Our target was the DUF3783 domain-containing protein from Gemmiger.

Target sequence: MKAHIHQDPRALLLWGIFPETPGCDELLRRAAAFRLNPRFVGAADFDTTIGDLCAGKASVPVQNLPDPLPLADTRAMIVGGLRYDNGDLNAWLDAVKKTGLTFPVRAAVTPTSAAWTLGHLLEELSAEHAALGSSQAEQAQ

Starting minibinder, 71 residues: SPIVERMLKRNLYAWDLLQEIKKSKSKKEREKKLQKIELVLNMQIRKMKDPKEKQEAEEGLEELARRIRAQ

Predicted starting complex, target first:
């Protein structure tokens, strides 16, 4: 079948957070209200595409892991299947704030990033996060 | 621009900055936030492979910046 019509799969990929983390139960309850299928992702998922992860497919074996891992100490959230033009994405982002959990790195799935591996997306987000941090430190001086 | 929109969705921190700019009354604050958006989007643009998409993204970001600075 075709289709990974990826605007269709409502998914929530969670990096750097675990089911036991305080606030995670509330996050998952809110995700269910948005019909988002949650998935905790980690290093074992690095070579699997975002699209396949969002579709619930089993991860492929990892060949090589970077050292250090991108965003090793940072929570990240990747959400798919929500539209911003009808307010769903903004409503979801507001709902996340109410859980008390912070996600310094947040992404929505796009047609381009759906084809990337988790590792590739996390490396890109890590570089952007680091650049923003350096810019803020310079402005504070 | 649809391509700029997709770039902002890839990094929702930048998306949030754009929403804050739309509500801001301060030119100084809008410029600071715009510079962060430009930092993120230029990093994304630099890695684009398709020259047409890259050009569209560059033009879209320039138009976005122009509109924000004209407020």
């Amino acid at each position: 079948m075709k289709a990974h019509i990826h605007q269709d799969p409502r998914a929530l990929l969670l990096w750097g957070i675990f089911p036991e983390t305080p606030g995670c139960d509330e996050l998952l309850r809110r995700a269910a209200a948005f019909r988002l299928n949650p998935r905790f992702v980690g290093a074992a998922d690095f070579d699997t595409t975002i699209g396949d992860l969002c579709a619930g497919k089993a991860s492929v074996p990892v060949q090589n892991l970077p050292d250090p891992l991108p965003l090793a100490d940072t929570r990240a959230m990747i959400v798919g299947g929500l539209r911003y033009d009808n307010g769903d994405l903004n409503a979801w982002l507001d709902a996340v704030k109410k859980t008390g959990l912070t996600f310094p790195v947040r992404a929505a799935v796009t047609p381009t990033s759906a084809a990337w591996t988790l590792g590739h997306l996390l490396e890109e987000l890590s570089a952007e996060h680091a650049a923003l941090g350096s810019s803020q430190a310079e402005q504070a001086q | 621009s649809p391509i700029v929109e997709r770039m902002l969705k890839r990094n929702l921190y930048a998306w949030d900055l754009l929403q804050e700019i739309k509500k801001s009354k301060s030119k100084k604050e809008r410029e600071k936030k715009l510079q962060k958006i430009e930092l993120v989007l230029n990093m994304q643009i630099r890695k684009m492979k398709d020259p047409k998409e890259k050009q569209e993204a560059e033009e879209g970001l320039e138009e976005l910046a122009r509109r924000i600075r004209a407020q």

Every structure and outcome here was computed, with no binding measurements behind it.

## Mutant 1: positions 35 and 39

We began on the binder's third helix, with arginine in place of Gln35 and asparagine in place of Leu39. Gln35 had no lasting target contact, while Leu39 rested against the target's Ala131 and Leu132. Together, the substitutions severely impaired predicted binding. No reliable bound structure emerged, but asparagine may have been too polar for that nonpolar patch.

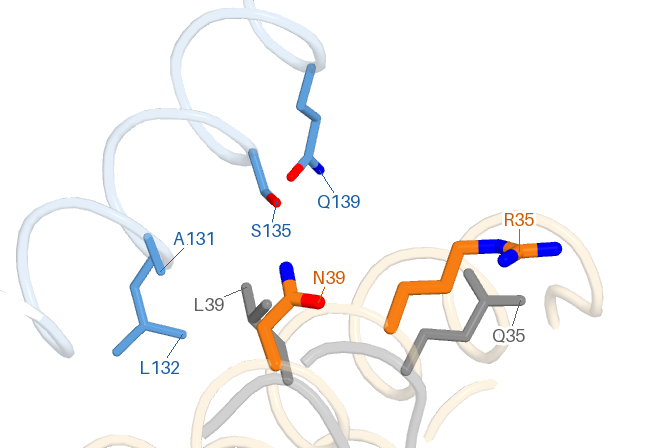
Asparagine in place of Leu39 and arginine in place of Gln35, with target Ala131 and Leu132 (old side chains gray, new ones orange, target residues blue). Only one of the repeated predictions is pictured each time, with dashes for its possible hydrogen bonds; the text follows the consensus of the predictions, so the two can differ.

## Mutant 2: positions 13 and 32

Next came glutamate in place of both Tyr13 and Lys32. Tyr13, on the second helix, had leaned on the target's Leu132; Lys32 had no regular partner. The modelled interface was plausibly far more stable, and this became the best design so far, carrying both glutamates forward.

Glu13 still touched Leu132 and added a hydrogen bond to the target's His129, while Glu32 only grazed target Gln139. The binder's Asn11 also gained contact with target Leu125. A carboxylate suits a histidine partner, making Glu13 the likelier contributor, though neither substitution was tried alone.

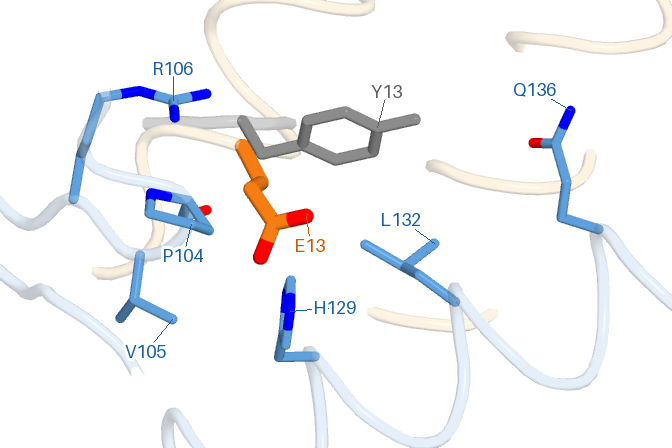
Glutamate in place of Tyr13, with target His129 and Leu132.

## Mutant 3: positions 9 and 12

Here we had arginine in place of Lys9 and lysine in place of Leu12. The old residues made backbone hydrogen bonds to a target strand, at Ala108 and Arg106 respectively, and Leu12 nestled among the target's Leu89, Leu93, Arg106, Ala107 and Ala108. The mutant was predicted to be a far worse binder than the best design so far. It found no convincing placement, perhaps because burying a charge in that largely nonpolar pocket was costly.

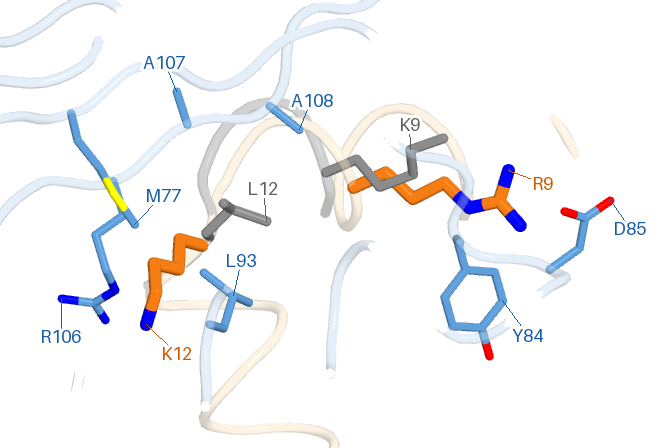
Lysine in place of Leu12 and arginine in place of Lys9, overlaid on the earlier pose, with target Tyr84, Leu93 and Ala108.

## Mutant 4: positions 12 and 40

This mutant put glutamate in place of the pocket residue Leu12, and phenylalanine in place of Val40, which lay against the target's Glu128 and Leu132. The pair greatly weakened predicted binding and left the complex's geometry uncertain. A buried carboxylate was the obvious suspect, although the bulky ring could also have interfered.

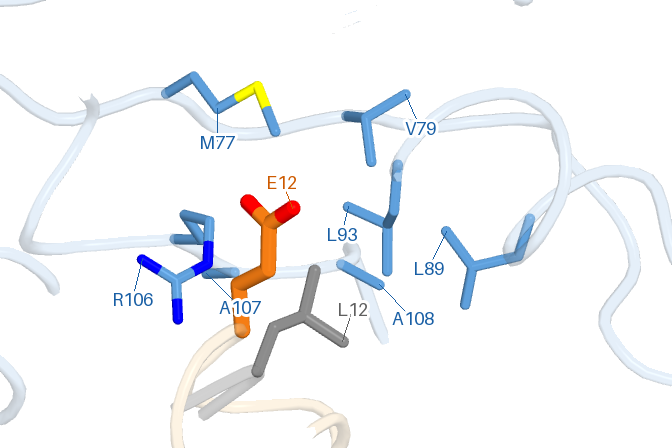
Glutamate in place of Leu12, overlaid on the earlier pose, with target Leu89 and Leu93.

## Mutant 5: positions 13 and 44

Then came glutamine in place of Glu13 and alanine in place of Gln44. The originals had hydrogen-bonded to the target's His129 and Glu128, respectively. The computed interface was plausibly much less stable. Gln13 left His129 for the backbone of target Pro104, Ala44 held no contact, and binder Asn11 slipped off target Leu125. Either lost hydrogen bond could have mattered.

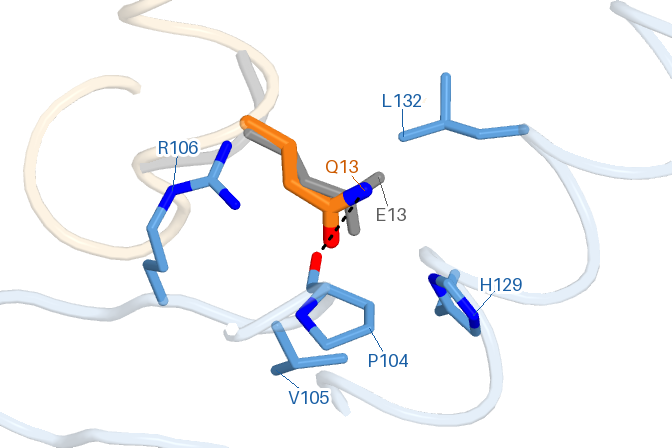
Glutamine in place of Glu13, with target Pro104 and His129.

## Mutant 6: positions 19 and 43

Methionine went in place of Gln19, which just brushed the target's Asn90, and glutamine in place of Met43, which spanned target Ala127, Glu128 and Ala131. The prediction was a much poorer binder. Met19 remained peripheral, Gln43 kept only Glu128, and binder Leu39 lost Ala131. A polar amide probably covered those alanines less well than methionine had.

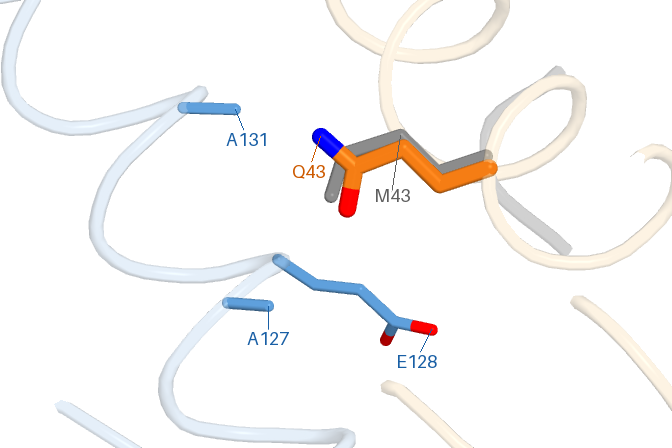
Glutamine in place of Met43, with target Ala127, Glu128 and Ala131.

## Mutant 7: positions 5 and 12

Now we had isoleucine in place of Glu5, which touched the target's Tyr84, and methionine in place of Leu12 in the pocket. Swapped into the best design so far, they impaired predicted binding. Ile5 kept Tyr84, and Met12 kept the backbone bond and most of the pocket, but lost target Ala108. This suggested that shape mattered there as well as greasiness.

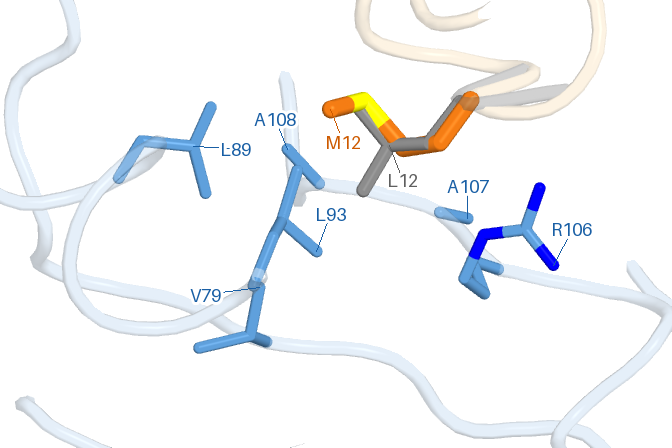
Methionine in place of Leu12, with target Leu89, Leu93 and Ala108.

## Mutant 8: positions 11 and 12

The next pair was isoleucine in place of Asn11 and glutamine in place of the pocket's occupant, Leu12. From the binder's loop, Asn11 had touched target Leu125 and hydrogen-bonded to target Glu128. The modelled interface looked far less stable, and no trustworthy arrangement appeared. Removing a hydrogen-bonding group and burying a polar one may both have hurt.

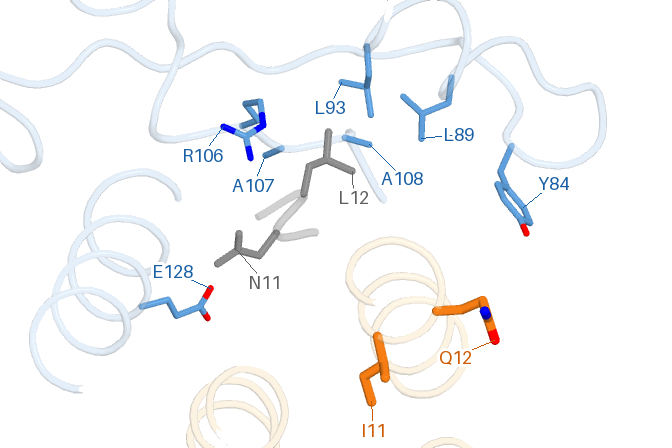
Glutamine in place of Leu12 and isoleucine in place of Asn11, overlaid on the earlier pose, with target Leu93 and Glu128.

## Mutant 9: positions 9 and 13

Two aromatics followed: phenylalanine in place of Lys9, whose backbone bonded to target Ala108, and tryptophan in place of Glu13, the partner of target His129. This mutant was expected to bind far worse than the best design so far. Phe9 kept its backbone bond and added packing against target Tyr84, Leu89 and Ala108. Trp13 lay on target Leu132 and Gln136 but abandoned His129, a loss that may have outweighed the extra packing.

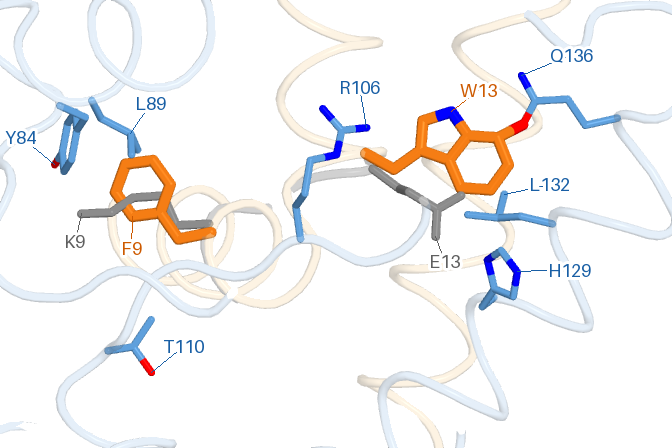
Tryptophan in place of Glu13 and phenylalanine in place of Lys9, with target Tyr84, His129 and Leu132.

## Mutant 10: positions 5 and 44

Glycine went in place of Glu5, beside target Tyr84, and tyrosine in place of Gln44, which hydrogen-bonded to target Glu128. These substitutions sharply reduced predicted binding. Tyr44 retained that bond, but Gly5 scarcely reached Tyr84, and binder Asn11 and Lys47 lost packing against target Leu125 and Glu124, respectively. Glycine may also have loosened the first helix.

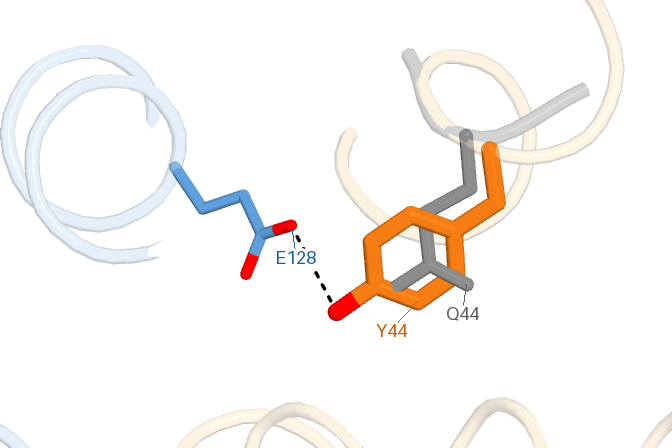
Tyrosine in place of Gln44, with target Glu128.

## Mutant 11: positions 11 and 32

Here leucine stood in place of Asn11, the partner of target Leu125 and Glu128, and alanine in place of Glu32, which skimmed target Gln139. The predicted interface was plausibly far less stable. Leu11 touched target Leu125, Glu128 and Leu132 but offered no hydrogen bond, and Ala32 had no persistent contact. As with isoleucine earlier, a nonpolar side chain seemed a poor substitute for asparagine.

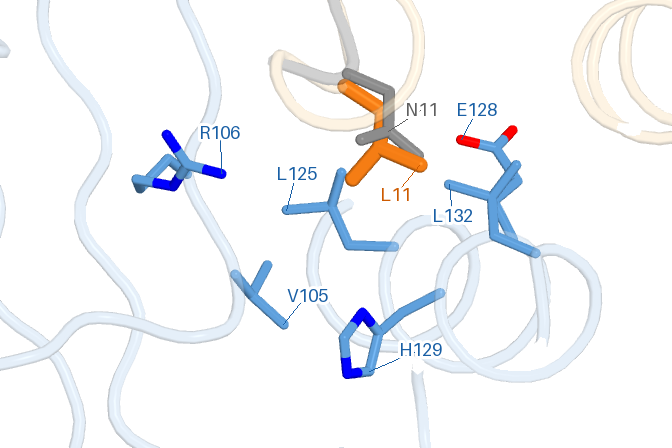
Leucine in place of Asn11, with target Leu125, Glu128 and Leu132.

## Mutant 12: positions 10 and 16

We then had tyrosine in place of Arg10 and alanine in place of Asp16. Arg10 had rested on the target's Ser113 and Trp116 and formed a salt bridge with its Glu128; Asp16 had paired with target Arg106. The mutant was computed to be a much weaker binder. Its position on the target was unresolved, possibly because both charge pairs were gone.

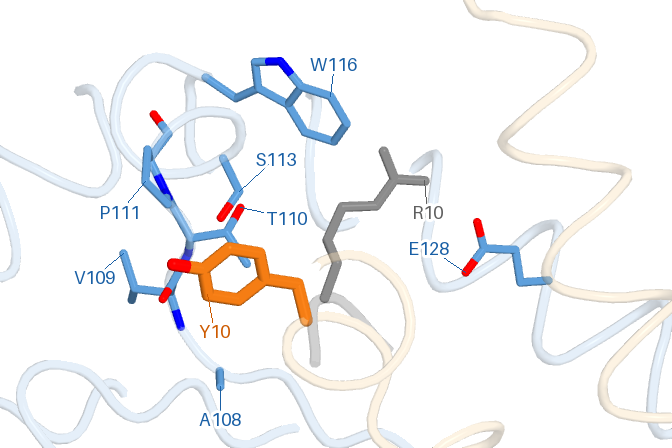
Tyrosine in place of Arg10, overlaid on the earlier pose, with target Ser113, Trp116 and Glu128.

## Mutant 13: positions 13 and 47

Threonine came in place of Glu13, next to target His129 and Leu132, and asparagine in place of Lys47, which formed a salt bridge with target Glu124. The combination lowered predicted binding. Thr13 hydrogen-bonded to target Arg106 instead, Asn47 made only a hydrogen bond to Glu124, and binder Gln44 lost its bond to target Glu128. The shorter, neutral residues apparently compensated only in part.

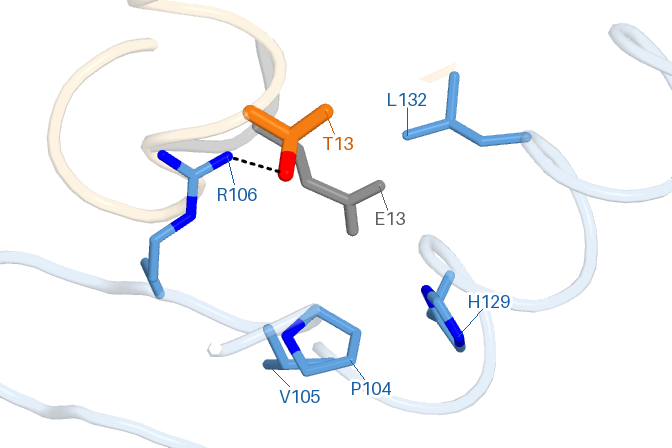
Threonine in place of Glu13, with target Arg106 and His129.

## Mutant 14: positions 12 and 44

Back at the pocket, we had valine in place of Leu12, along with lysine in place of Gln44, the hydrogen-bond partner of target Glu128. The modelled interface appeared much less stable. Lys44 gained a salt bridge to Glu128, but Val12 missed target Leu89 and Ala108, and Ala108's backbone bond shifted from binder Lys9 to Arg10. Valine was probably too short to fill the pocket.

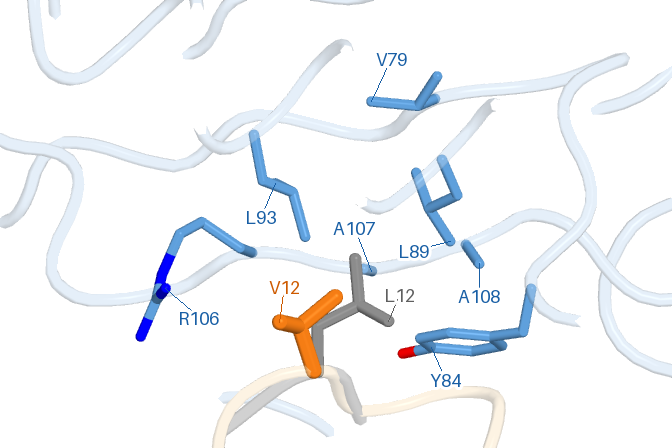
Valine in place of Leu12, with target Leu89, Leu93 and Ala108.

## Mutant 15: positions 39 and 43

This one had threonine in place of Leu39, which touched target Ala131, and leucine in place of Met43, which covered target Ala127, Glu128 and Ala131. It was predicted to be a far poorer binder than the best design so far. Thr39 kept Ala131, but Leu43, like glutamine before it, met only Glu128. Methionine's reach may have mattered, though threonine's polarity could share the blame.

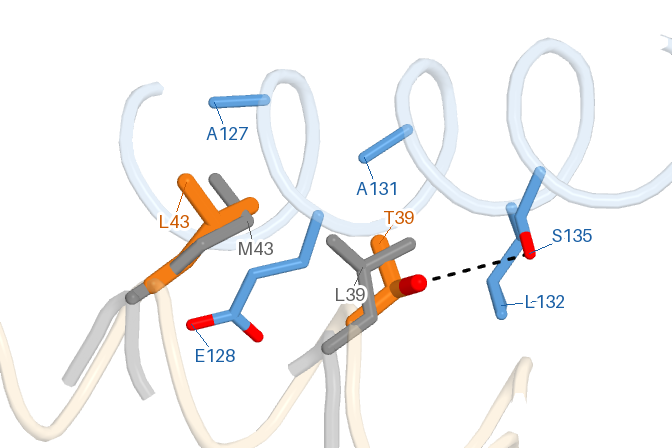
Leucine in place of Met43 and threonine in place of Leu39, with target Ala127, Glu128 and Ala131.

## Mutant 16: positions 15 and 36

Next were glutamate in place of Trp15 and methionine in place of Lys36. Trp15 had lain against target Tyr84 and hydrogen-bonded to target Asn90; Lys36 had touched target Leu132 and Gln136. The substitutions weakened computed binding. Met36 kept the same neighbors, while Glu15 hydrogen-bonded to Tyr84 but lost Asn90, and binder Leu12 lost target Ala108. Removing the large ring may have unsettled the pocket's edge.

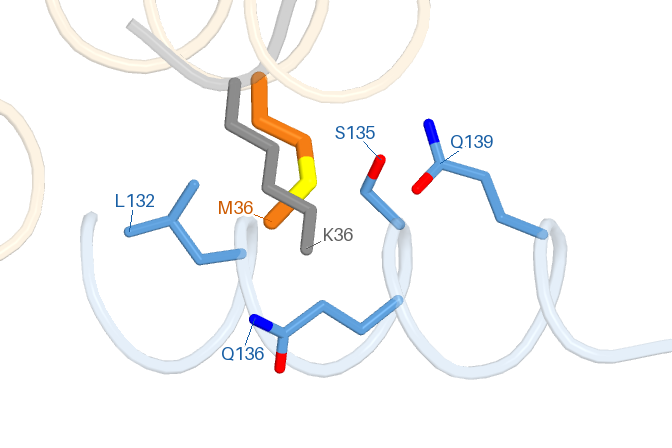
Methionine in place of Lys36, with target Leu132 and Gln136.

## Mutant 17: positions 12 and 40

Glutamate again went in place of Leu12 in the pocket, now with histidine in place of Val40, the neighbor of target Glu128 and Leu132. The predicted interface was plausibly far less stable, with no dependable binding mode. Seeing this with two different residues at position 40 pointed toward the buried charge, without clearing either of them.

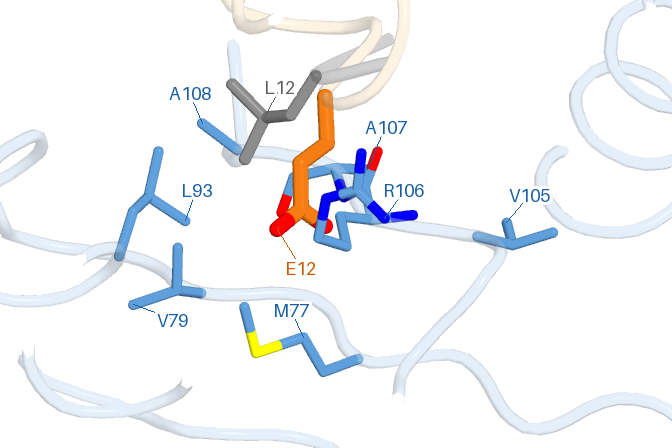
Glutamate in place of Leu12, overlaid on the earlier pose, with target Leu93 and Ala107.

## Mutant 18: positions 6 and 36

Aspartate went in place of Arg6, which hardly reached target Thr110, and methionine in place of Lys36, which lay against target Leu132 and Gln136. This mutant was predicted to be a better binder than the best design so far, and both substitutions were kept.

Asp6 hydrogen-bonded to the target's Thr110 and Thr112, including the latter's backbone, while Met36 preserved lysine's contacts. Binder Arg10 gained Thr112 but lost its salt bridge to target Glu128, and binder Glu32 added a backbone hydrogen bond to target Gln139. A short carboxylate suits a loop offering hydroxyl and amide donors, so Asp6 was the likelier source of the gain, although it was never tested alone.

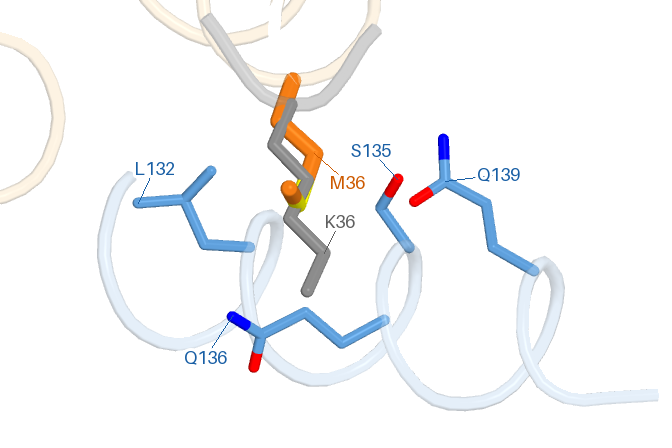
Methionine in place of Lys36, with target Leu132, Gln136 and Gln139.

## What the predictions favored

Mutant 18 was the best overall, with far better predicted binding than the start. It carried Asp6, Glu13, Glu32 and Met36.

Final sequence: SPIVEDMLKRNLEAWDLLQEIKKSKSKKEREEKLQMIELVLNMQIRKMKDPKEKQEAEEGLEELARRIRAQ

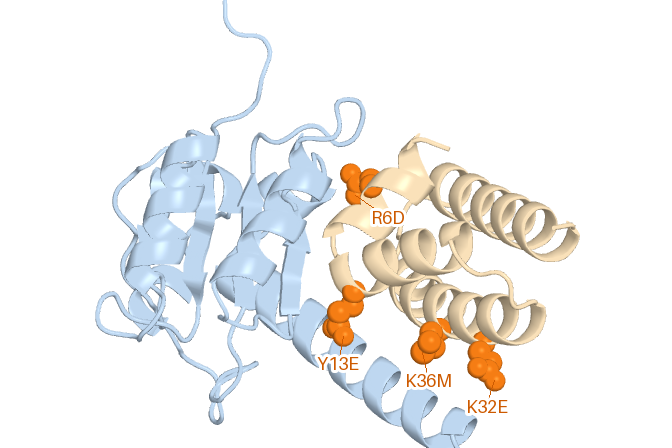
The whole final complex, with the target pale blue, the binder pale orange and side chains that differ from the start as orange spheres.

So what did this target want? Substitutions always came in pairs, so each lesson is an inference. The clearest preference was for leucine at binder position 12, filling the nonpolar pocket while the backbones of residues 9 and 12 bonded to the target's strand. Nearby, the predictions favored the large ring of Trp15 against target Tyr84 and the negative charge of Asp16 opposite target Arg106.

Along the target's helix, they favored polar binder residues with specific partners: Asn11 and Gln44 for its Glu128, Glu13 for its His129, and Lys47 for its Glu124. Alongside these, they favored the binder's nonpolar Leu39, Val40 and long, flexible Met43. At the target's threonine-bearing loop, they favored a short acidic residue at binder position 6, with Arg10 lying against target Trp116.

The things to avoid, by these predictions, were charged, polar or undersized residues at position 12, nonpolar ones at 11, and polar or shorter ones at 39 and 43. Added contacts were no guarantee of better predicted binding when the pocket fit or the bond to target His129 was lost.